# Shaping a nanobody against a DUF2007 domain protein

Our target was a DUF2007 domain-containing protein from Eubacteriales, possibly a single domain of the full protein. The site combined a helical face with neighboring strands and loops.

Target sequence: MALKEKALRRLGEKLTAANIPFAAGGEWLRCQLGQFAVYHTFDIVVSSADAARADKVLTKLGMRQEQPAPDGVFRCHYHFDGADVTLLAADVALETSGSAVVLGTSIPLLTESAWDAVAQLLQ

Starting nanobody: QVQLQESGGGLVQAGGSLRLSCKASGITSNDYLMTWYRQAPGKERELVALIFTRGFAHTVDSVKGRFTISRDNVQNTVYLEMNNLKPEDTAVYYCNADIFSPDADYWGQGTQVTVSS

Here is the predicted structure of the unmutated complex.
């Protein structure tokens, strides 16, 4: 667990330094809310306008593979520092409620309703 | 070596349409981001539209609904369909290919689009 937290800290630092608004979603968000005990990937959400900039940041961190996605959604998988990260980009508002502090770095958390909206697009 | 060649520019009256093409040669990866930029006289180069390998596309608000970006991965060609053209769309249009591994980007020489009133 501590090794995978280093990957999320590094990702958060790089996105913040690039002034790219982002927030966590998916299983890791559910873990932060106490709803899930296990997660397999860090799901990070940005707006469609920021997809290319966020992808460039994450691509410099590790192995990249664009994934199939429904129309209007960008989905890309990255592997670095022993962690699996998924970038999701869509034309959505990044409504957040609090943040998680990971090794001194603040990771904004999507609201459950904002994540539900993203998850609906993925169907 | 990677080369990008734009074509399809020209003179058109306001309200008209043009289709720009950007053909990439020498790219050994099928995974690259293609972006159209434009630069009007005396202005900074600005993003117009971009498209990822699997077809996710984004266009800036100023041309949304009028311009459509698409790509043909068999021909390694990206298109910009420009409709309802306005004099303010007058610029040199450049394509850019951003290759992810190794990380490098390439520019075409540009194609002039002139929209007369």
């Amino acid at each position: 667990m501590a090794l995978k937290e280093k990957a999320l800290r590094r990702l958060g630092e790089k996105l913040t330094a690039a002034n790219i608004p982002f927030a966590a979603g998916g299983e890791w968000l559910r873990c932060q809310l106490g709803q899930f005990a296990v997660y397999h990937t860090f799901d990070i959400v940005v707006s469609s306008a920021d997809a290319a900039r966020a992808d460039k940041v994450l691509t410099k961190l590790g192995m990249r593979q664009e994934q199939p996605a429904p129309d209007g959604v960008f989905r890309c998988h990255y592997h670095f520092d022993g962690a699996d990260v998924t970038l999701l980009a869509a034309d959505v508002a990044l409504e957040t409620s609090g943040s998680a502090v990971v090794l001194g770095t603040s990771i904004p958390l999507l609201t459950e309703s904002a994540w539900d909206a993203v998850a609906q697009l993925l169907q | 070596q990677v080369q990008l060649q734009e074509s399809g520019g020209g003179l058109v009256q306001a309200g008209g349409s043009l289709r720009l093409s950007c053909k990439a040669s020498g790219i050994t990866s099928n995974d690259y981001l293609m972006t159209w930029y434009r630069q009007a006289p005396g202005k900074e180069r600005e993003l117009v539209a971009l498209i990822f390998t699997r077809g996710f596309a984004h266009t800036v608000d100023s041309v949304k609904g009028r311009f459509t970006i698409s790509r043909d991965n068999v021909q390694n060609t990206v298109y910009l369909e420009m409709n309802n053209l306005k004099p303010e769309d007058t610029a040199v249009y450049y394509c850019n290919a951003d290759i992810f591994s190794p990380d490098a980007d390439y520019w075409g020489q540009g194609t002039q689009v002139t929209v007369s009133s």

On the target, the helical part ran from Ser48 to Lys60, and strands supplied Arg64, Glu66 and Phe74. Numbering is sequential along each chain and follows no antibody scheme. All structures and outcomes here were computed, and none was measured. Each trial made substitutions in the best nanobody so far, which we'll call the incumbent.

## Trial 1

We began with Asp31Asn + Arg54Tyr + Phe100Tyr, one substitution in each CDR. Asp31 had formed a salt bridge with target Arg64 but sat near the like charge of Glu66. Arg54 had hydrogen-bonded to target Glu66 and lain along Glu66 to Pro68, while Phe100 touched target Thr59 and Arg64.

Predicted affinity rose, and this became the incumbent. Asn31 hydrogen-bonded to target Arg64, Tyr100 bonded to target Asp55 and Arg64, and Tyr54 preserved the packing and a backbone bond. Less repulsion and the new hydroxyl at 100 plausibly helped, though no substitution was isolated.

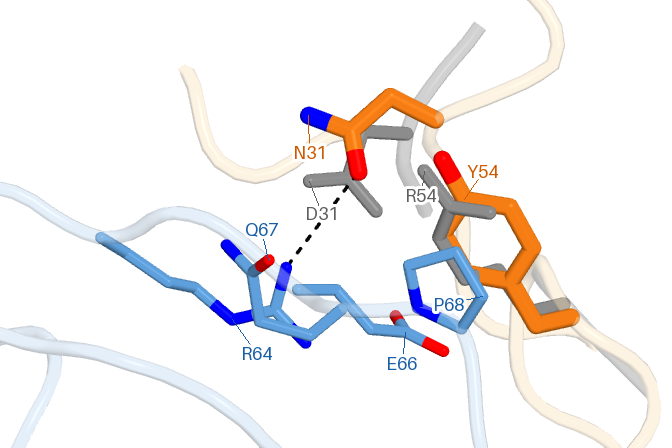
Arg54Tyr and Asp31Asn near target Arg64 and Glu66, with old side chains gray, new ones orange and target residues blue. Each close-up shows one of several predicted models, with close polar atoms joined by dashes; the description keeps to bonds found in a majority of the models.

## Trial 2

Next came Tyr54Phe + Phe56Trp, both in CDR2. Tyr54 had covered target Glu66 to Pro68, and Phe56 had nestled among target Ser48, Gly72, Val73, Phe74 and Ala89.

The modelled interaction got much weaker, and the nanobody could not be placed reliably. Tryptophan may have been too bulky, but there were no dependable contacts to check.

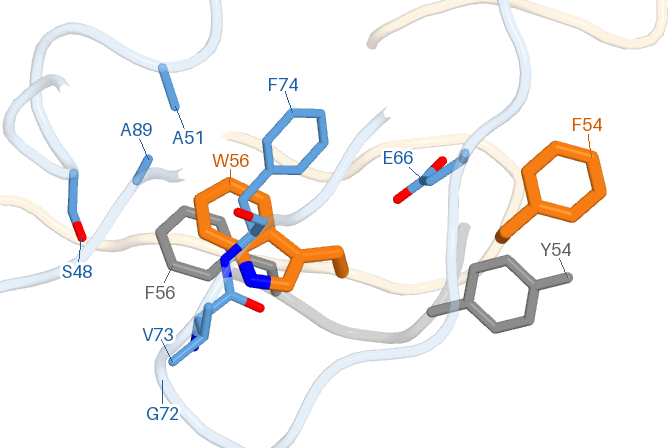
Phe56Trp and Tyr54Phe with target Ser48, Glu66 and Phe74.

## Trial 3

Thr53Tyr + Asp103Trp replaced a threonine that bonded to target Glu66 through both backbone and side chain, and an aspartate that grazed target Lys60.

The pair was computed to be unfavorable. Tyr53 kept only the backbone bond. Trp103 and Tyr100 reached target Thr59, but Tyr100 lost its bond to Arg64. The added packing apparently did not repay the lost hydrogen bonds.

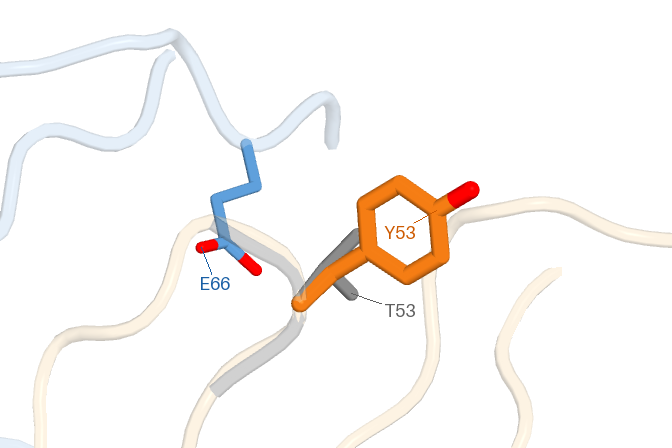
Thr53Tyr beside target Glu66.

## Trial 4

Tyr54His + Phe56Trp changed the rings lying on target Glu66 to Pro68 and on the patch around Phe74.

Predicted affinity fell sharply. His54 added a bond to target Glu66 but left Gln67, Trp56 traded target Gly72 and Ala89 for Ala51, and Asn31 lost its bond to target Arg64. Perhaps the larger ring at 56 shifted the loop.

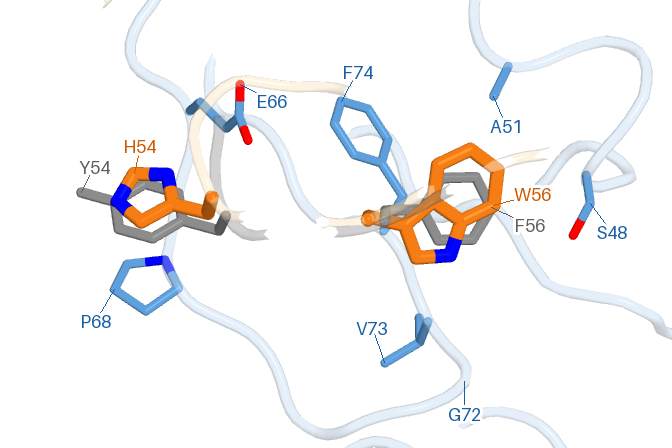
Phe56Trp and Tyr54His with target Ala51, Glu66 and Phe74.

## Trial 5

Tyr54Gly + Tyr100Phe removed the ring along target Glu66 to Pro68 and the hydroxyl that reached target Asp55 and Arg64.

This was predicted to diminish binding greatly. Gly54 retained just its backbone bond, and Phe100 merely rested against target Arg64. Binder Phe52 also lost contact with target Glu66, and Thr53 lost its backbone bond there, suggesting that glycine loosened its neighbors.

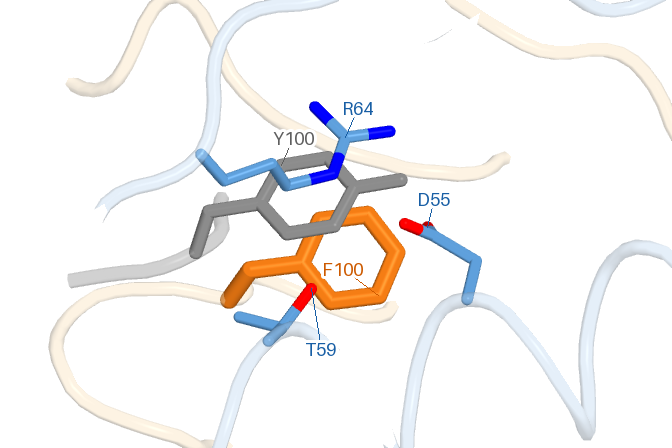
Tyr100Phe with target Asp55, Thr59 and Arg64.

## Trial 6

Now consider Asn31Ser + Thr53Ile + Tyr54Trp. Asn31 had hydrogen-bonded to target Arg64, and the other two to target Glu66.

The combination was computed to be strongly unfavorable. Ser31 and Ile53 made no lasting contact, while Trp54 touched target Glu66 and Phe74 without the backbone bond. Nonpolar contact was probably a poor replacement for hydrogen bonds that aligned the loop.

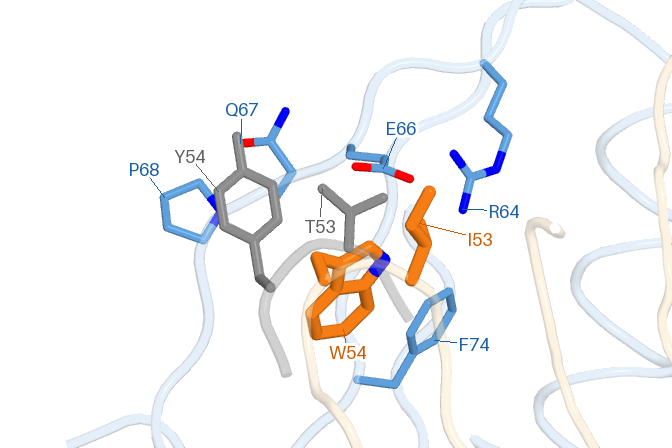
Tyr54Trp and Thr53Ile near target Arg64, Glu66 and Phe74.

## Trial 7

Phe52Ile + His58Gly made two CDR2 side chains smaller. Phe52 had sat among target Ala51, Ala52, Asp55, Glu66 and Phe74, and His58 against target Ala49.

Predicted affinity dropped steeply, with no trustworthy arrangement of the complex. A branched isoleucine may not fill the space of a flat ring, though losing the histidine could also have mattered.

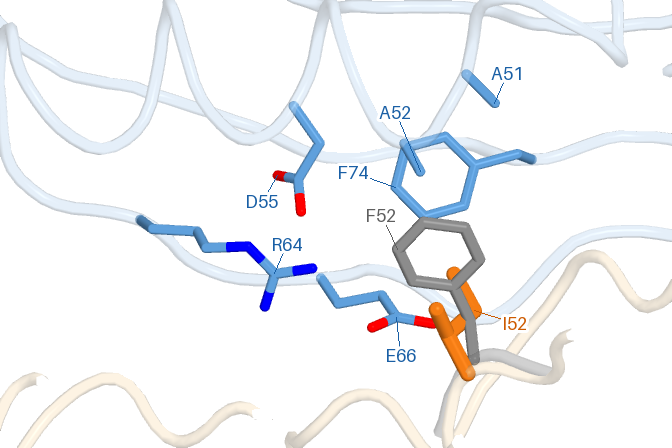
Phe52Ile superimposed on the incumbent's pose, near target Ala51, Asp55 and Phe74.

## Trial 8

Tyr54Asn + Phe56Leu exchanged the aromatic residues that met target Glu66 to Pro68 and Gly72 to Phe74.

The modelled interaction became far weaker, and its geometry was uncertain. The smaller side chains presumably covered too little of these surfaces.

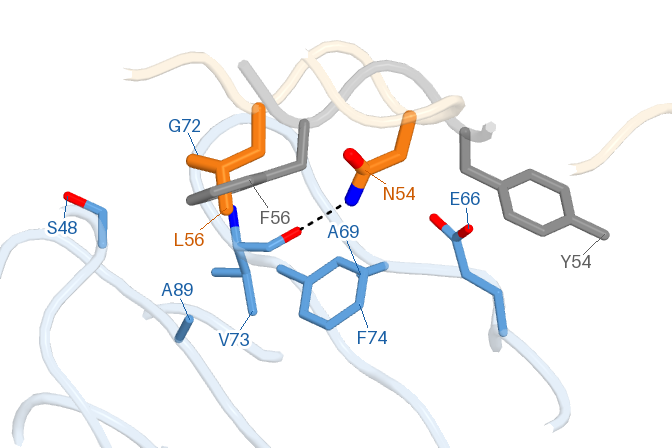
Phe56Leu and Tyr54Asn with target Glu66, Val73 and Phe74.

## Trial 9

In Asn30Ser + Tyr54Gly + His58Thr, the first position had no persistent contact. Tyr54 had lain along target Glu66 to Pro68, and His58 on target Ala49.

A large fall in predicted affinity followed. Ser30 stayed unengaged, Thr58 touched target Ser48 instead, and Gly54 kept only its backbone bond. Binder Phe52 and Thr53 suffered the same losses as in trial 5, again pointing toward glycine.

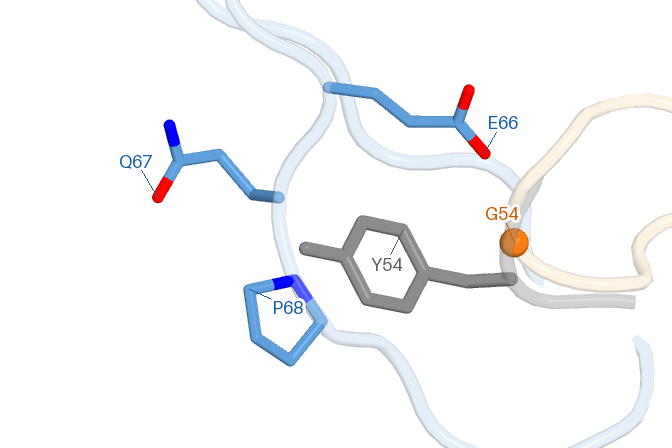
Tyr54Gly beside target Glu66, Gln67 and Pro68.

## Trial 10

Leu50Phe + Phe52Leu + Tyr100His came next. Leu50 had brushed target Ala52, Phe52 had spanned the target's helix and strands, and Tyr100 had bonded to target Asp55 and Arg64.

The set was predicted to diminish binding severely. Phe50 gained target Ala51 and Ala52, and binder Leu33 also reached Ala52. However, Leu52 touched only target Phe74, and His100 made no hydrogen bonds to the target. A ring at 50 seemingly could not offset those losses.

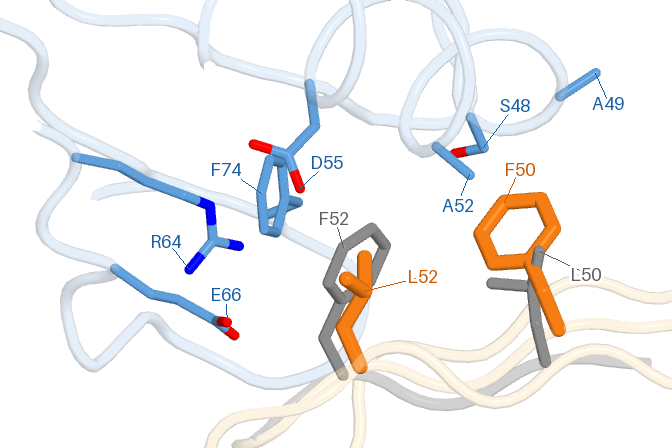
Phe52Leu and Leu50Phe with target Ala52, Asp55 and Phe74.

## Trial 11

Tyr54Arg + His58Ser + Tyr100Phe restored two starting residues and shortened the one touching target Ala49. The tyrosines had engaged target Glu66 to Pro68, Asp55 and Arg64.

The modelled interaction weakened greatly, leaving no dependable placement. Since Arg54 and Phe100 had both made contacts in the starting design, Ser58 or the combination may have been responsible.

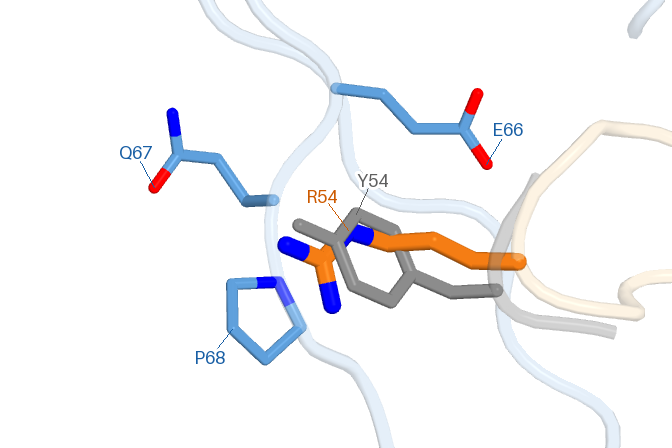
Tyr54Arg near target Glu66, Gln67 and Pro68.

## Trial 12

Asn31Asp + Tyr54Gly + Tyr100Phe altered both hydrogen-bond partners of target Arg64, along with the ring on target Glu66 to Pro68.

This was computed to be highly unfavorable. Asp31 regained its salt bridge to target Arg64, but also its proximity to negative Glu66. Phe100 touched target Thr59 and Arg64 without hydrogen bonds, and Gly54 came with the familiar CDR2 losses. The salt bridge evidently could not compensate.

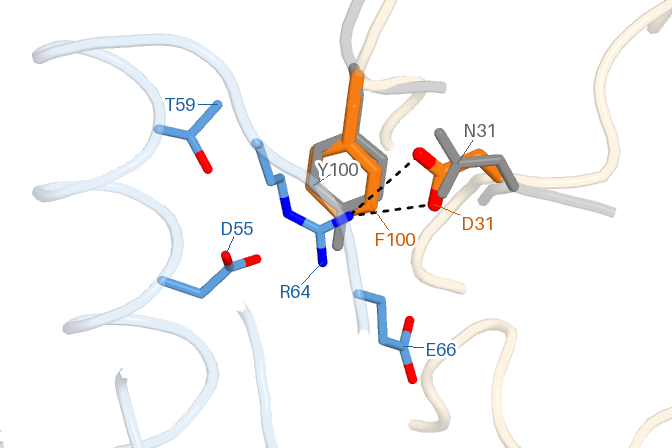
Tyr100Phe and Asn31Asp with target Asp55, Thr59, Arg64 and Glu66.

## Trial 13

Thr28Ile + Tyr54Gly + Tyr100Phe involved a CDR1 threonine with no regular target contact, plus the tyrosines facing target Glu66 to Pro68, Asp55 and Arg64.

Predicted affinity fell, though less than in trial 5, which differed only at position 28. The same contacts were lost and Ile28 gained none, so the contacts did not explain the milder result.

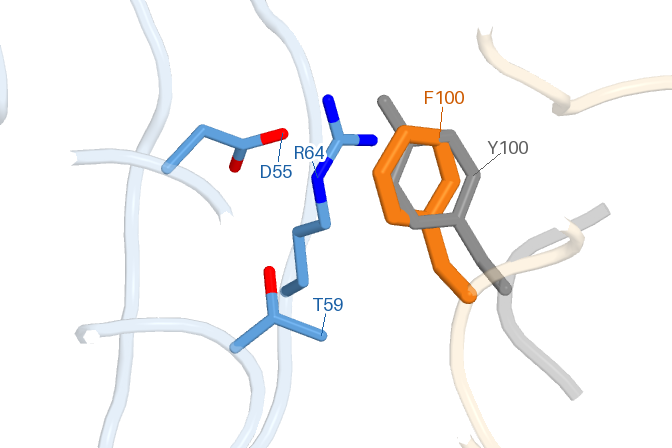
Tyr100Phe beside target Asp55, Thr59 and Arg64.

## Trial 14

Phe52Glu + His58Tyr replaced the ring between the target's helix and Phe74, and the histidine on target Ala49.

The modelled interaction got much weaker, and no clear binding arrangement emerged. A likely difficulty was burying a negative charge close to target Asp55 and Glu66, although Tyr58 was not tested alone.

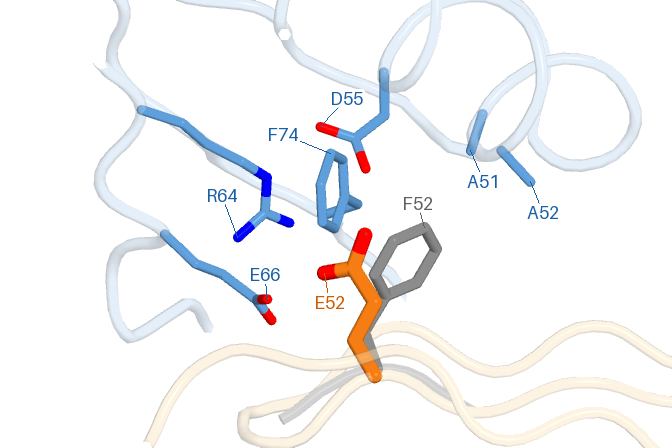
Phe52Glu overlaid on the incumbent's pose, with target Asp55, Glu66 and Phe74.

## Trial 15

The incumbent, still from trial 1, now received Tyr54Arg + Asp98Phe. Tyr54 had rested on target Glu66 to Pro68, and Asp98 in CDR3 had formed a salt bridge with target Lys56.

The pair was predicted to boost binding and was carried forward. Arg54 kept the packing and added a bond to the backbone of target Glu66, while Phe98 lay against target Lys56 and Thr59. Tyr100 gained packing with target Asp55 and Thr59, and the binder's framework Lys64 formed a salt bridge with target Asp91. Asn31 lost its bond to target Arg64, and Phe52 its contact with target Glu66.

Lysine has a long hydrocarbon stem, and covering it with a ring may be worth more than an exposed salt bridge. Still, neither substitution could be credited alone.

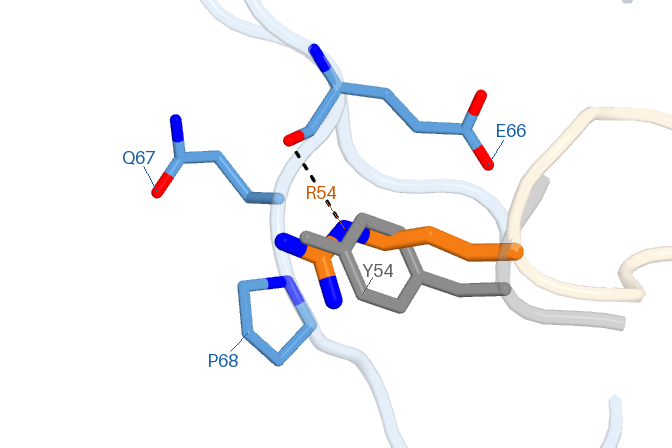
Tyr54Arg with target Glu66, Gln67 and Pro68.

## Trial 16

In the new incumbent, Phe52His + Asp103Gln changed the ring among target Ala51, Ala52, Asp55 and Phe74, and a residue skimming target Thr59 and Lys60.

Predicted affinity fell a long way, and the nanobody's position was unresolved. Histidine is aromatic, but was perhaps too small and polar for this spot.

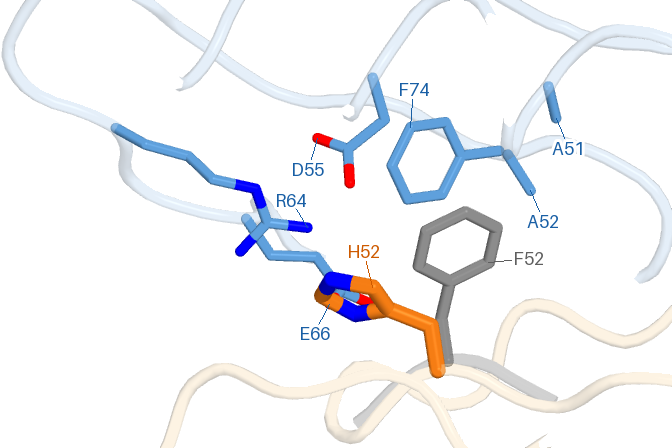
Phe52His placed on the incumbent's pose, near target Ala52, Asp55 and Phe74.

## Trial 17

Leu33Thr + His58Thr + Tyr100Phe involved all three CDRs. Leu33 had touched target Ala52, and His58 target Ser48 and Ala49. Tyr100 had bonded to target Asp55 and Arg64 and leaned on Thr59.

The trio was computed to be very unfavorable, with no reliable complex to inspect. Trimming several contacts along the same helix may have removed too much support.

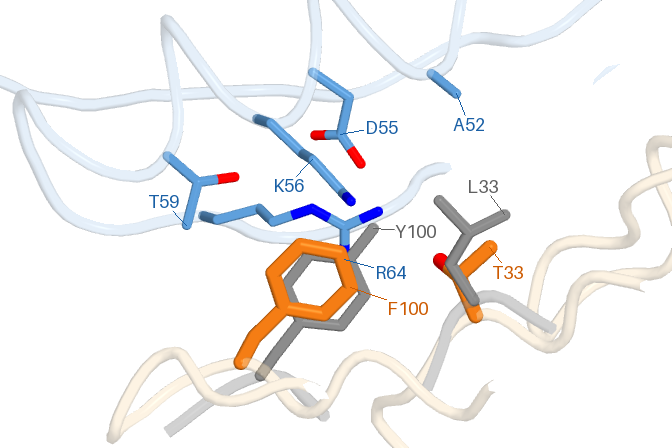
Tyr100Phe and Leu33Thr with target Ala52, Asp55 and Arg64.

## Trial 18

Leu50Ile + Phe56Tyr altered a leucine just within reach of target Ala52, and the ring against target Ser48 and Gly72 to Phe74.

The modelled interaction got weaker. Ile50 settled against target Ala52 and Tyr56 hydrogen-bonded to target Ser48, but Thr53 lost its backbone bond to target Glu66. The new contacts may have come at the cost of CDR2's alignment.

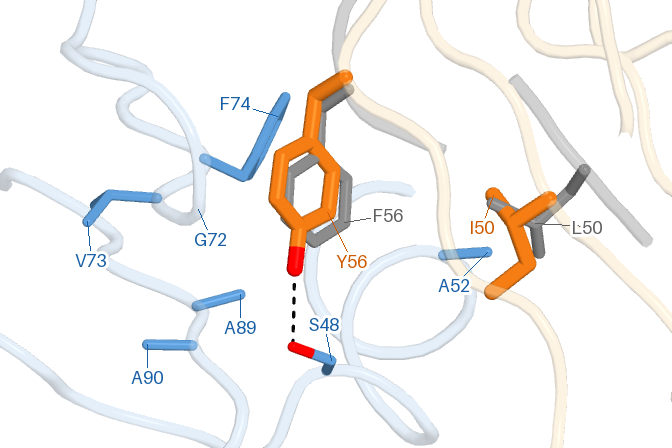
Phe56Tyr and Leu50Ile near target Ser48, Ala52 and Phe74.

## Trial 19

Phe52Pro + Asp105Glu replaced the ring on target Ala51, Ala52, Asp55 and Phe74, and lengthened the salt-bridge partner of target Lys56.

This was predicted to diminish binding drastically, and no credible placement was found. Proline removes the aromatic surface and restricts the backbone, either of which could have disrupted CDR2.

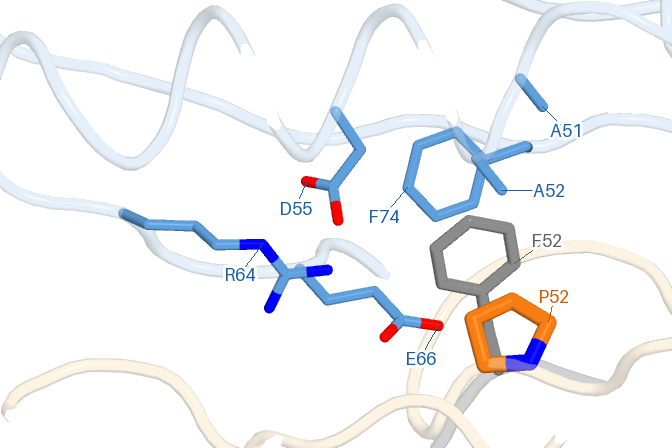
Phe52Pro mapped onto the incumbent's pose, with target Ala51, Asp55 and Phe74.

## What this target wants from a binder

The best design came from trial 15, with a confidently modelled interface and predicted affinity far above the start. It carried Asp31Asn + Asp98Phe + Phe100Tyr, with position 54 back at arginine.

Final sequence: QVQLQESGGGLVQAGGSLRLSCKASGITSNNYLMTWYRQAPGKERELVALIFTRGFAHTVDSVKGRFTISRDNVQNTVYLEMNNLKPEDTAVYYCNAFIYSPDADYWGQGTQVTVSS

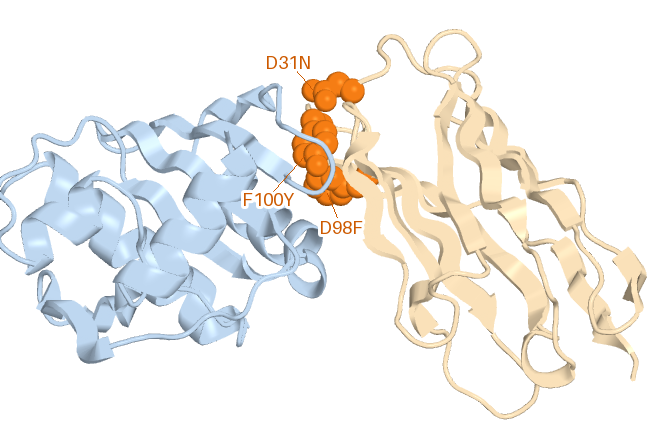
The final complex, with the target pale blue, the binder pale orange and side chains that differ from the start as orange spheres.

The predictions favor an interface built on CDR2, with phenylalanine at binder positions 52 and 56 around target Phe74. Thr53 and a substantial side chain at 54, arginine or tyrosine, hold the loop against target Glu66 through backbone bonds, with residue 54 also covering Gln67 and Pro68. Binder Leu33 and His58 add packing on the helix.

In CDR3, they favor Tyr100, whose hydroxyl can reach target Asp55 and Arg64, and Phe98 against target Lys56 and Thr59. Binder Asp105 and Lys64 provide salt bridges to target Lys56 and Asp91, respectively, and neutral Asn31 avoids a like charge near target Glu66.

The predictions disfavor designs that replace binder Phe52, Thr53, Phe56 or His58, put glycine at 54, or give up Tyr100. Because substitutions came in groups, these preferences remain inferences. Together they point to closely fitted rings and intact backbone bonds to target Glu66.